Refining a minibinder against a TfoX-like protein

The target is a TfoX-like protein from Microbacterium.

Target sequence, possibly one domain of the protein: MPLSEAQGELTDRVRALLADEPDLEEKAMFGSRAFLLDEKIVVAVFRDASLLVRVHVEEAASLVLEPGASPAVMGPQRREMGPGWLLVDHDHLDDDTRLLFWLDAARDFRRGQG

Starting binder sequence: MGPLLRRALSRIRSPAVRRIFERAFRTGAPDREAMVEALKAMRQDAAGLPGPERRRAILAESDALNLASRAYEVERRQ

In silico complex, binder last:
């Protein structure tokens, strides 16, 4: 599957699983698709179909150990985005229960803000 | 529905998820709508649990769903 199709497919899956959130917004950003709850980014689908996930800082140390997870980096210098920002490789998101796992962690971040 | 698929579906812990998949497998493999409906039911059934426990419960259904998909394919060829 070409990367552009993989990005679109994952984006559609994320949208479907978050569609019942009343404050959901989407924004295009530098070739990625960001999903916001209450005006804050909680996940984004990158051009390579990896998933950026915002999680509670206190859970990040355990969540980063999940299959395909790593601290999120951005920009040409590949600087870390900070505590609570993780990337998940697309190869570990084919299972819909694994996708739901990450979206659940992102929703927990949103609820902790509210 | 064959006996392998029926047994696999009985391992799904959530009754709501099981009913969704039983309906879906009657007409073929589950489509995206059935999968989304089931995933939302999983989340709803676990909503009262602390985050890590809730996510563990979500992952636990994965094995039953994978078994059901395999059973469907085996029995379809027979």
């Amino acid at each position: 599957m070409p990367l552009s199709e993989a990005q679109g497919e994952l984006t559609d899956r994320v949208r479907a699983l978050l569609a019942d959130e009343p404050d959901l917004e989407e924004k295009a950003m530098f070739g990625s698709r960001a999903f916001l709850l209450d005006e804050k980014i909680v996940v984004a689908v990158f051009r390579d179909a990896s998933l950026l996930v915002r999680v509670h800082v206190e859970e990040a140390a355990s969540l980063v150990l999940e299959p395909g997870a790593s601290p999120a980096v951005m920009g040409p210098q590949r600087r870390e985005m900070g505590p609570g920002w993780l990337l998940v490789d697309h190869d570990h998101l084919d299972d819909d229960t694994r996708l739901l796992f990450w979206l659940d962690a992102a929703r927990d971040f949103r609820r902790g803000q509210g | 529905m064959g006996p392998l698929l029926r047994r696999a579906l009985s391992r799904i812990r959530s009754p709501a998820v099981r009913r969704i998949f039983e309906r879906a497998f009657r007409t073929g493999a589950p489509d995206r709508e059935a999968m989304v409906e089931a995933l939302k039911a999983m989340r709803q059934d676990a909503a009262g649990l602390p985050g890590p426990e809730r996510r563990r419960a979500i992952l636990a259904e994965s094995d039953a769903l994978n078994l059901a998909s395999r059973a469907y394919e085996v029995e379809r060829r027979q």

Every structure and every effect on binding described here comes from computation, not experiment.

The first trial changes binder asparagine 66 to lysine, and the binder is predicted to hold the target more tightly. Asn66 has no lasting partner, whereas the longer, positively charged lysine forms a salt bridge with target Asp95, which probably explains the gain. This variant becomes the incumbent, the best design so far and the basis for the next trial.

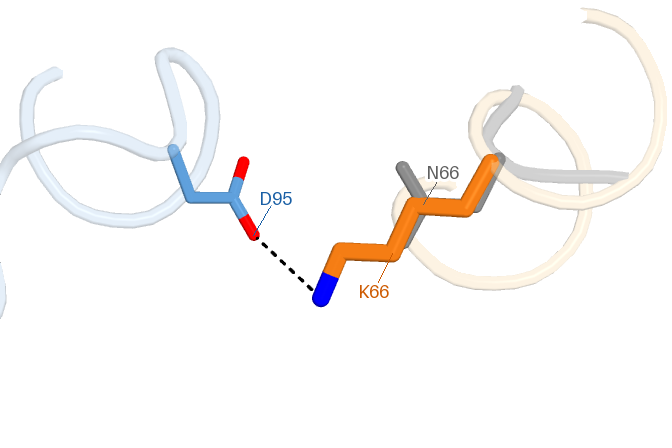
Asparagine 66 to lysine beside target Asp95, with the old side chain gray, the new one orange and the target blue. Each close-up shows one of several predicted models, with close polar atoms joined by dashes; the text counts only contacts that most of the models share.

The second trial combines leucine 39 to isoleucine, arginine 54 to asparagine and isoleucine 58 to methionine. Predicted affinity is severely compromised, and no reliable binding arrangement emerges. In the incumbent, Leu39 rests against target Leu17, Asp96, Thr97 and Leu100, while Arg54 pairs with target Asp104 and Asp108. Neutral asparagine cannot make those salt bridges, though the other replacements may share the blame. All three are discarded.

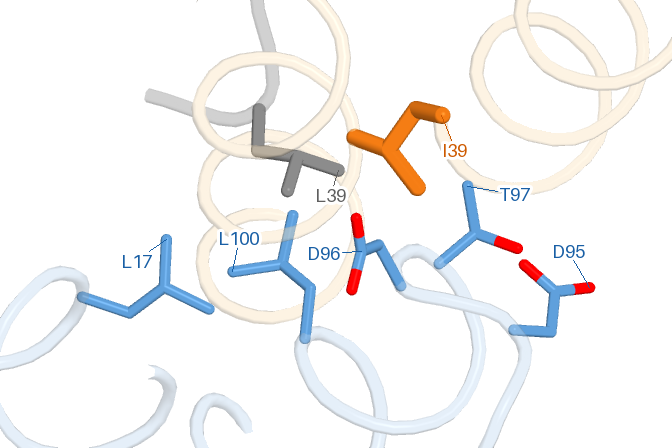
Leucine 39 to isoleucine, overlaid on the earlier pose, with target Leu17, Asp96, Thr97 and Leu100.

Next come arginine 43 to histidine, proline 52 to leucine and leucine 65 to phenylalanine. Predicted affinity goes down sharply, so the incumbent stays. His43 gains a hydrogen bond to target Asp104 but gives up arginine's bonds to target Asp20 and the Leu17 backbone. The other two positions only graze the target, making the shorter side chain at 43 the likeliest cause.

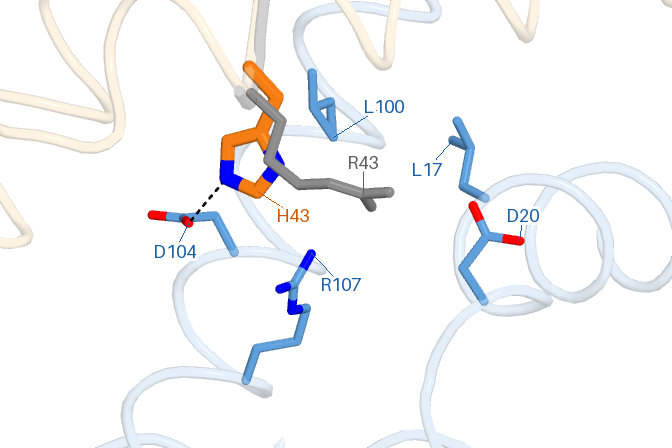
Arginine 43 to histidine among target Leu17, Asp20, Leu100, Asp104 and Arg107.

Grafting isoleucine 58 to methionine and glutamate 61 to methionine onto the incumbent improves its predicted grip. Position 58 lies against target Leu100 and Asp104 either way, and position 61 has no stable partner, so their contacts do not explain the gain. Removing a negative charge near an acidic surface may help, as may a new salt bridge from binder Arg43 to target Asp104. Both methionines are carried forward.

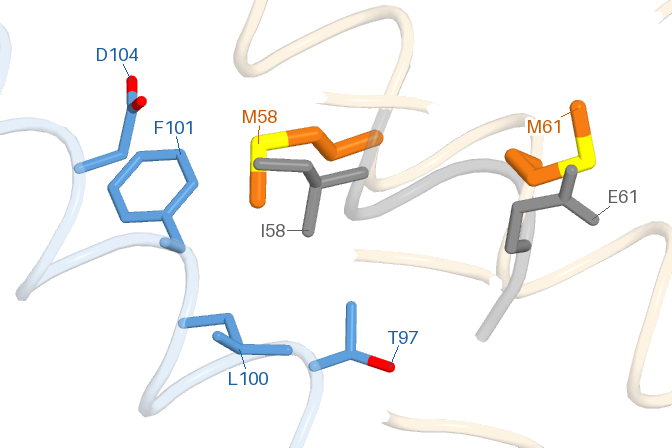
Isoleucine 58 and glutamate 61 to methionine, with target Thr97, Leu100, Phe101 and Asp104.

After arginine 43 to lysine, arginine 55 to glutamate and leucine 59 to isoleucine, the modelled binder holds on far more loosely than the incumbent. It sits differently, with all three positions disengaged. Arg55 normally bridges to target Glu59, Asp104 and Asp108, so a glutamate there plausibly turns attraction into repulsion. The variant is dropped.

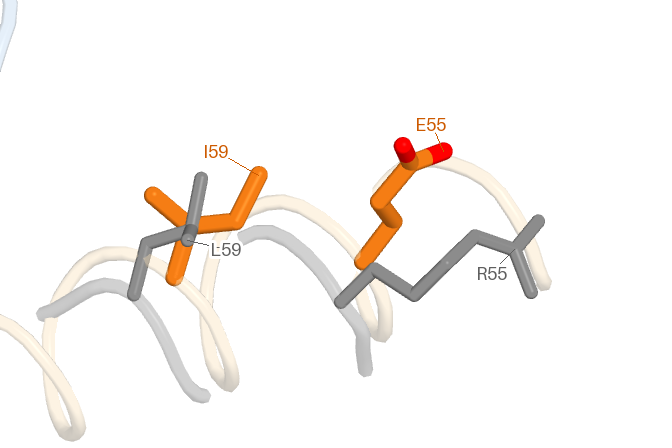
Arginine 55 to glutamate and leucine 59 to isoleucine, with the old binder overlaid on the new pose.

For arginine 43 to histidine with lysine 66 to threonine, computed affinity is heavily compromised, and the binder cannot be placed with confidence. Both replacements remove a positive side chain that pairs with a target aspartate, Asp104 for Arg43 and Asp95 for Lys66. Losing these pairs probably costs the binder its footing, and neither replacement is kept.

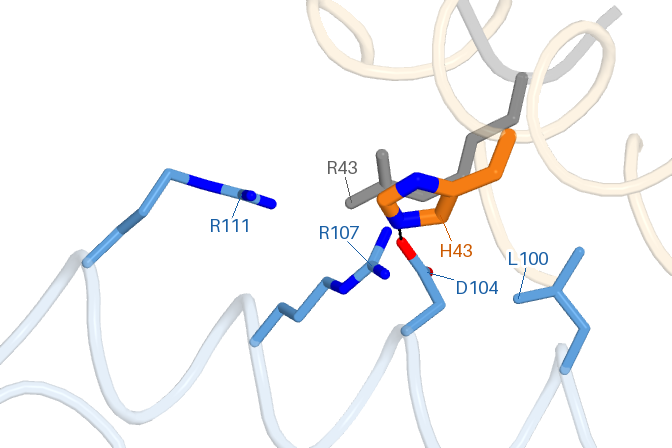
Arginine 43 to histidine near target Leu100, Asp104, Arg107 and Arg111.

With arginine 54 to lysine and arginine 55 to leucine, predicted affinity falls steeply. The binder shifts, yet Lys54 retains the salt bridges to target Asp104 and Asp108. Leu55 touches target Glu66 and Phe101 but forfeits arginine's charge pairing, suggesting that nonpolar contact alone is insufficient there. The incumbent keeps both arginines.

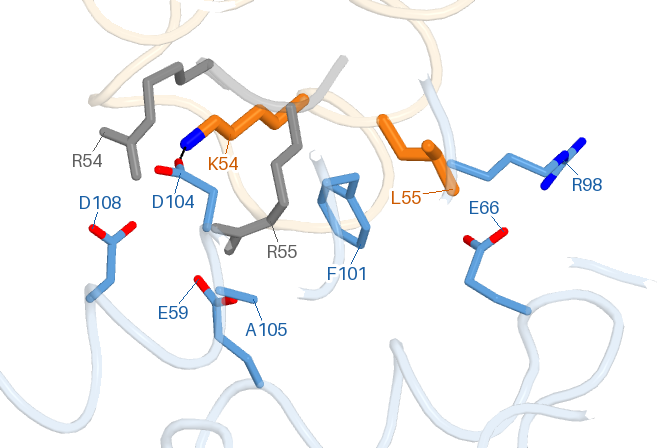
Arginine 54 to lysine and arginine 55 to leucine, with target Glu59, Glu66, Phe101, Asp104 and Asp108.

Introducing arginine 32 to methionine, proline 52 to isoleucine and lysine 66 to leucine greatly loosens the predicted grip, leaving the binder's placement uncertain. Arg32 and Lys66 pair with target Asp96 and Asp95, respectively, and Pro52 leans on target Glu59. Nonpolar replacements cannot complement the aspartates, a likely reason for the loss. The incumbent stands.

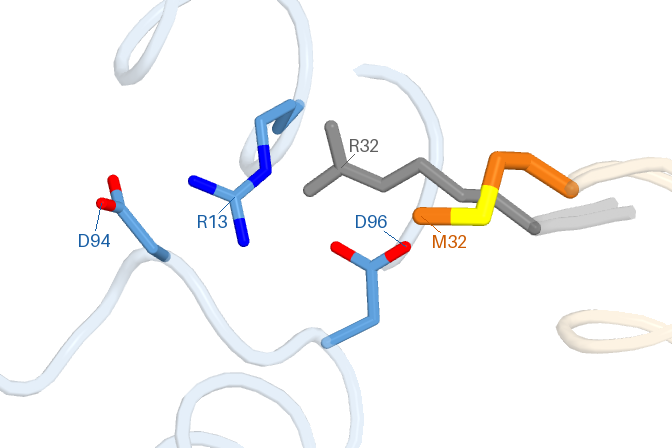
Arginine 32 to methionine, overlaid on the earlier pose, with target Arg13, Asp94 and Asp96.

After leucine 39 to alanine, proline 52 to asparagine and lysine 66 to leucine, the binder is expected to hold on much more weakly, and the set is rejected. No dependable complex is available to inspect. However, alanine is probably too small to cover target Thr97 and Leu100 as Leu39 does, and Leu66 again lacks a charge for target Asp95.

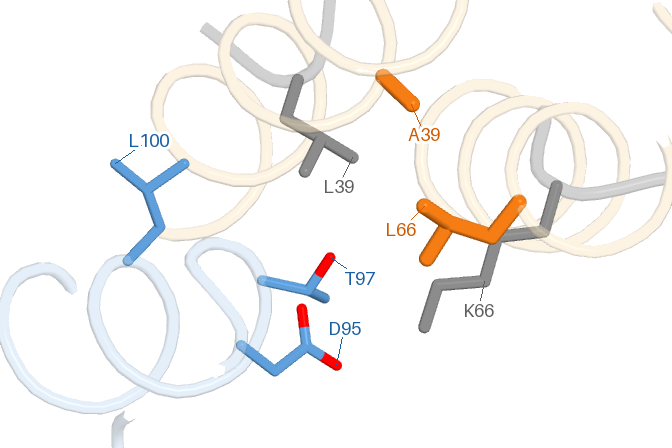
Lysine 66 to leucine and leucine 39 to alanine, overlaid on the earlier pose, with target Asp95, Thr97 and Leu100.

For arginine 26 to glutamate alone, predicted affinity is compromised, so arginine stays. Neither side chain, on the binder's second helix, makes lasting contact with the target, leaving no direct explanation. A more negative binder may simply be less attracted to this acidic site.

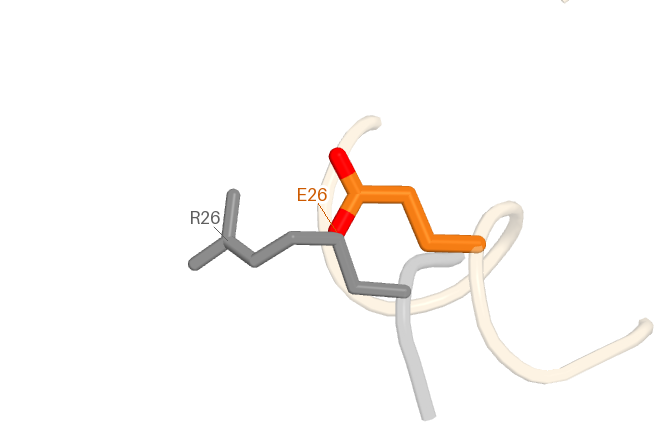
Arginine 26 to glutamate, with no target residue near enough to draw.

Predicted affinity for the variant with arginine 55 to leucine and methionine 58 to phenylalanine goes far down, and no trustworthy pose appears. Leucine again removes the charge that serves target Glu59, Asp104 and Asp108. A rigid ring may also fit against target Leu100 and Asp104 less easily than flexible methionine. Neither replacement is retained.

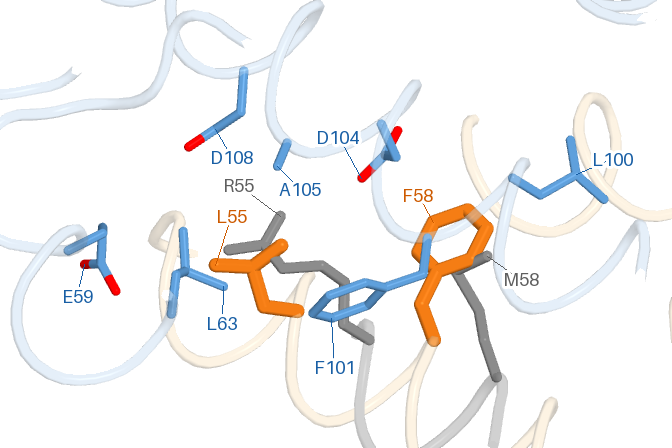
Arginine 55 to leucine and methionine 58 to phenylalanine, with target Glu59, Leu100, Phe101, Asp104 and Asp108.

Grafting arginine 6 to alanine, glutamate 22 to arginine and methionine 58 to isoleucine onto the incumbent loosens its computed grip. Positions 6 and 22 do not engage the target. Ile58 adds contacts with target Thr97 and Phe101, but the binder shifts, and its Arg43 trades target Asp104 for Asp20. Touching more residues is evidently no guarantee of improvement, and the incumbent remains.

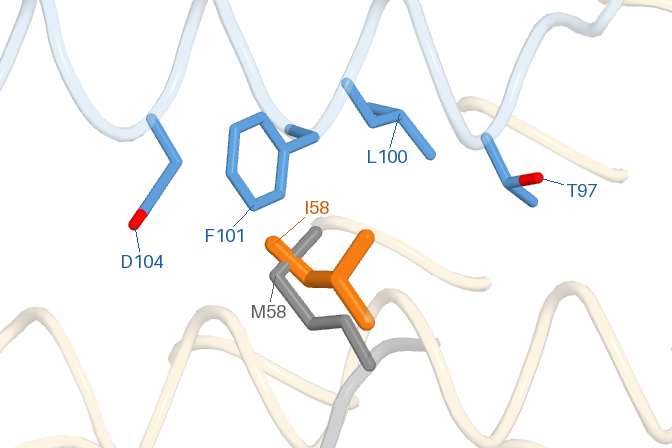
Methionine 58 to isoleucine beside target Thr97, Leu100, Phe101 and Asp104.

After leucine 5 to phenylalanine, methionine 42 to isoleucine and alanine 64 to proline, the binder is predicted to hold on far more tightly. Ile42 nestles against target Leu100, whereas the incumbent's Met42 has no consistent partner. Nearby, binder Val36 regains target Ala16 and binder Leu39 regains target Leu17, although some other contacts lapse. Better nonpolar packing is a plausible cause. Phe5 and Pro64 stay clear of the target, but proline can bend a helix, so an indirect effect is possible. All three enter the new incumbent.

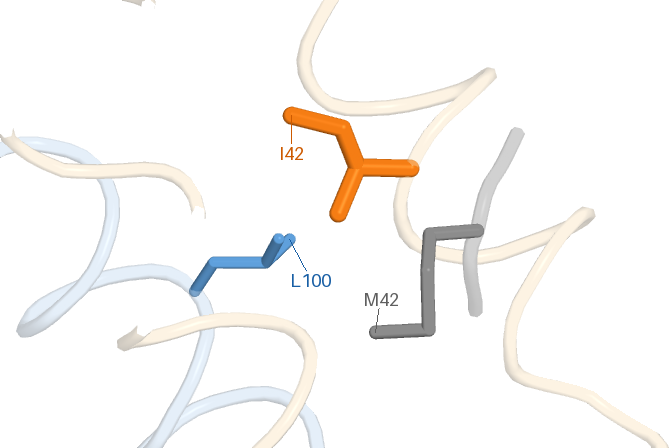
Methionine 42 to isoleucine beside target Leu100.

For leucine 59 to arginine, modelled affinity is badly compromised. Binder Leu59 fits against target Thr97, Arg98 and Phe101. Arginine loses that packing and brings a positive charge close to Arg98, and both effects probably hurt. Even on an acidic target, a charge must suit its immediate neighbours. Leucine stays.

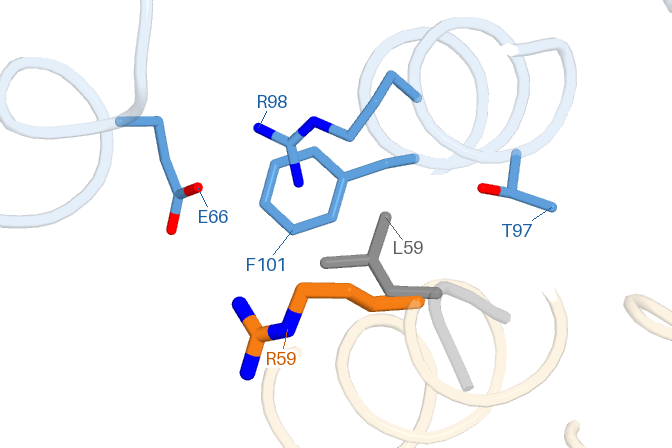
Leucine 59 to arginine among target Glu66, Thr97, Arg98 and Phe101.

With arginine 11 to methionine, glutamine 44 to alanine and proline 52 to histidine, predicted affinity drops sharply, and the variant is set aside. Positions 11 and 44 lack regular partners, and position 52 only brushes target Glu59 either way, so their contacts explain little. Binder Ile42 does lose its contact with target Leu100, which may contribute.

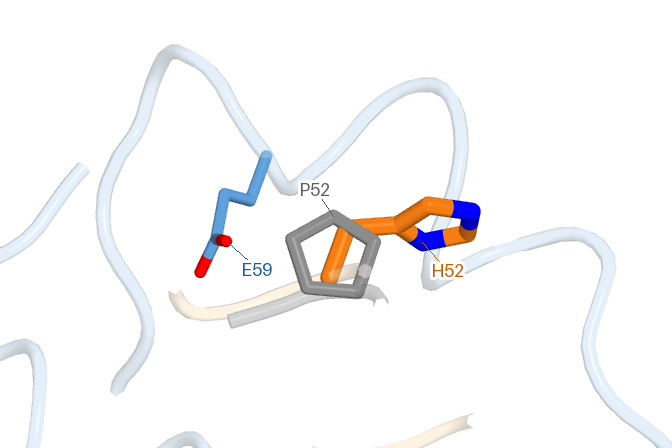
Proline 52 to histidine near target Glu59.

Combining glutamate 37 to arginine, methionine 58 to isoleucine and lysine 66 to asparagine greatly weakens the predicted grip. Position 37 remains unengaged and position 58 keeps its partners, but Asn66 loses the salt bridge to target Asp95. Binder Ser62 also releases Asp95, while Ile42 and Leu59 part from target Leu100 and Arg98, respectively. These losses probably add up, and the incumbent is unchanged.

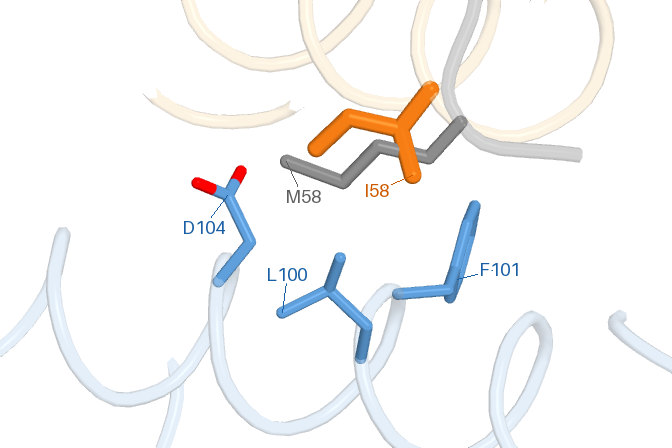
Methionine 58 to isoleucine with target Leu100, Phe101 and Asp104.

After isoleucine 42 to leucine, methionine 61 to phenylalanine and valine 74 to isoleucine, the binder is expected to hold on more loosely, so none is adopted. Position 61 skims target Thr97 in both versions, and position 74 stays out of contact. Leu42 scarcely reaches target Leu100, hinting that side-chain branching matters here.

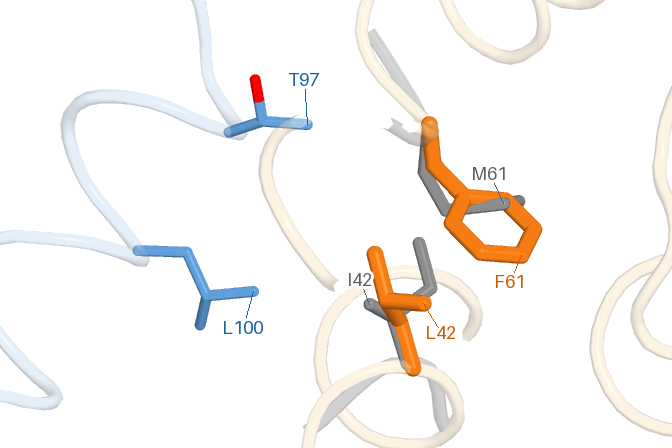
Isoleucine 42 to leucine and methionine 61 to phenylalanine, with target Thr97 and Leu100.

The best design overall carries Phe5, Ile42, Met58, Met61, Pro64 and Lys66, and is predicted to bind far better than the starting design.

Final binder sequence: MGPLFRRALSRIRSPAVRRIFERAFRTGAPDREAMVEALKAIRQDAAGLPGPERRRAMLAMSDPLKLASRAYEVERRQ

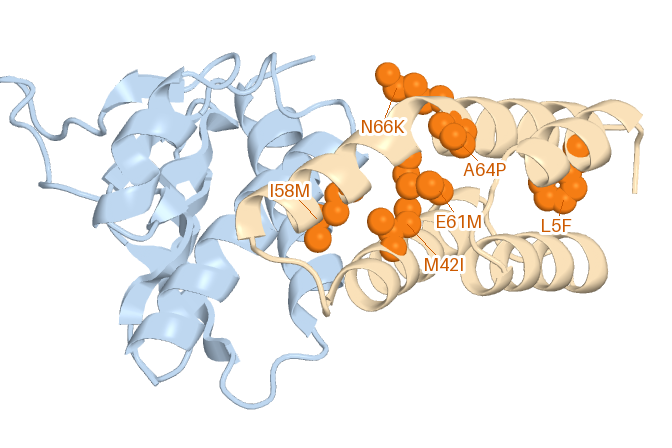
The final complex, with the target pale blue, the binder pale orange and side chains that differ from the start as orange spheres.

The predictions favor a binder whose third and fourth helices present a nonpolar centre flanked by positive charges. In the centre, binder Val36 and Leu39 cover target Ala16 and Leu17, binder Leu39, Ile42 and Met58 gather around target Leu100, and binder Leu59 meets target Phe101. Aliphatic side chains or methionine suit these positions, although most are tested only in combination.

Around that centre, the predictions favor long, basic side chains. Binder Arg54 and Arg55 serve target Asp104 and Asp108, with Arg55 also reaching target Glu59. Binder Arg32, Lys40 and Lys66 pair with target Asp96, Asp20 and Asp95, respectively. Hydrogen bonds run from binder Ser62 to target Asp95 and from binder Arg43 to the backbone of target Leu17. The predictions argue against neutralizing or reversing the charges at 55 and 66, shortening Arg43, loosening the packing around target Leu100, or placing a positive charge at binder position 59 beside target Arg98.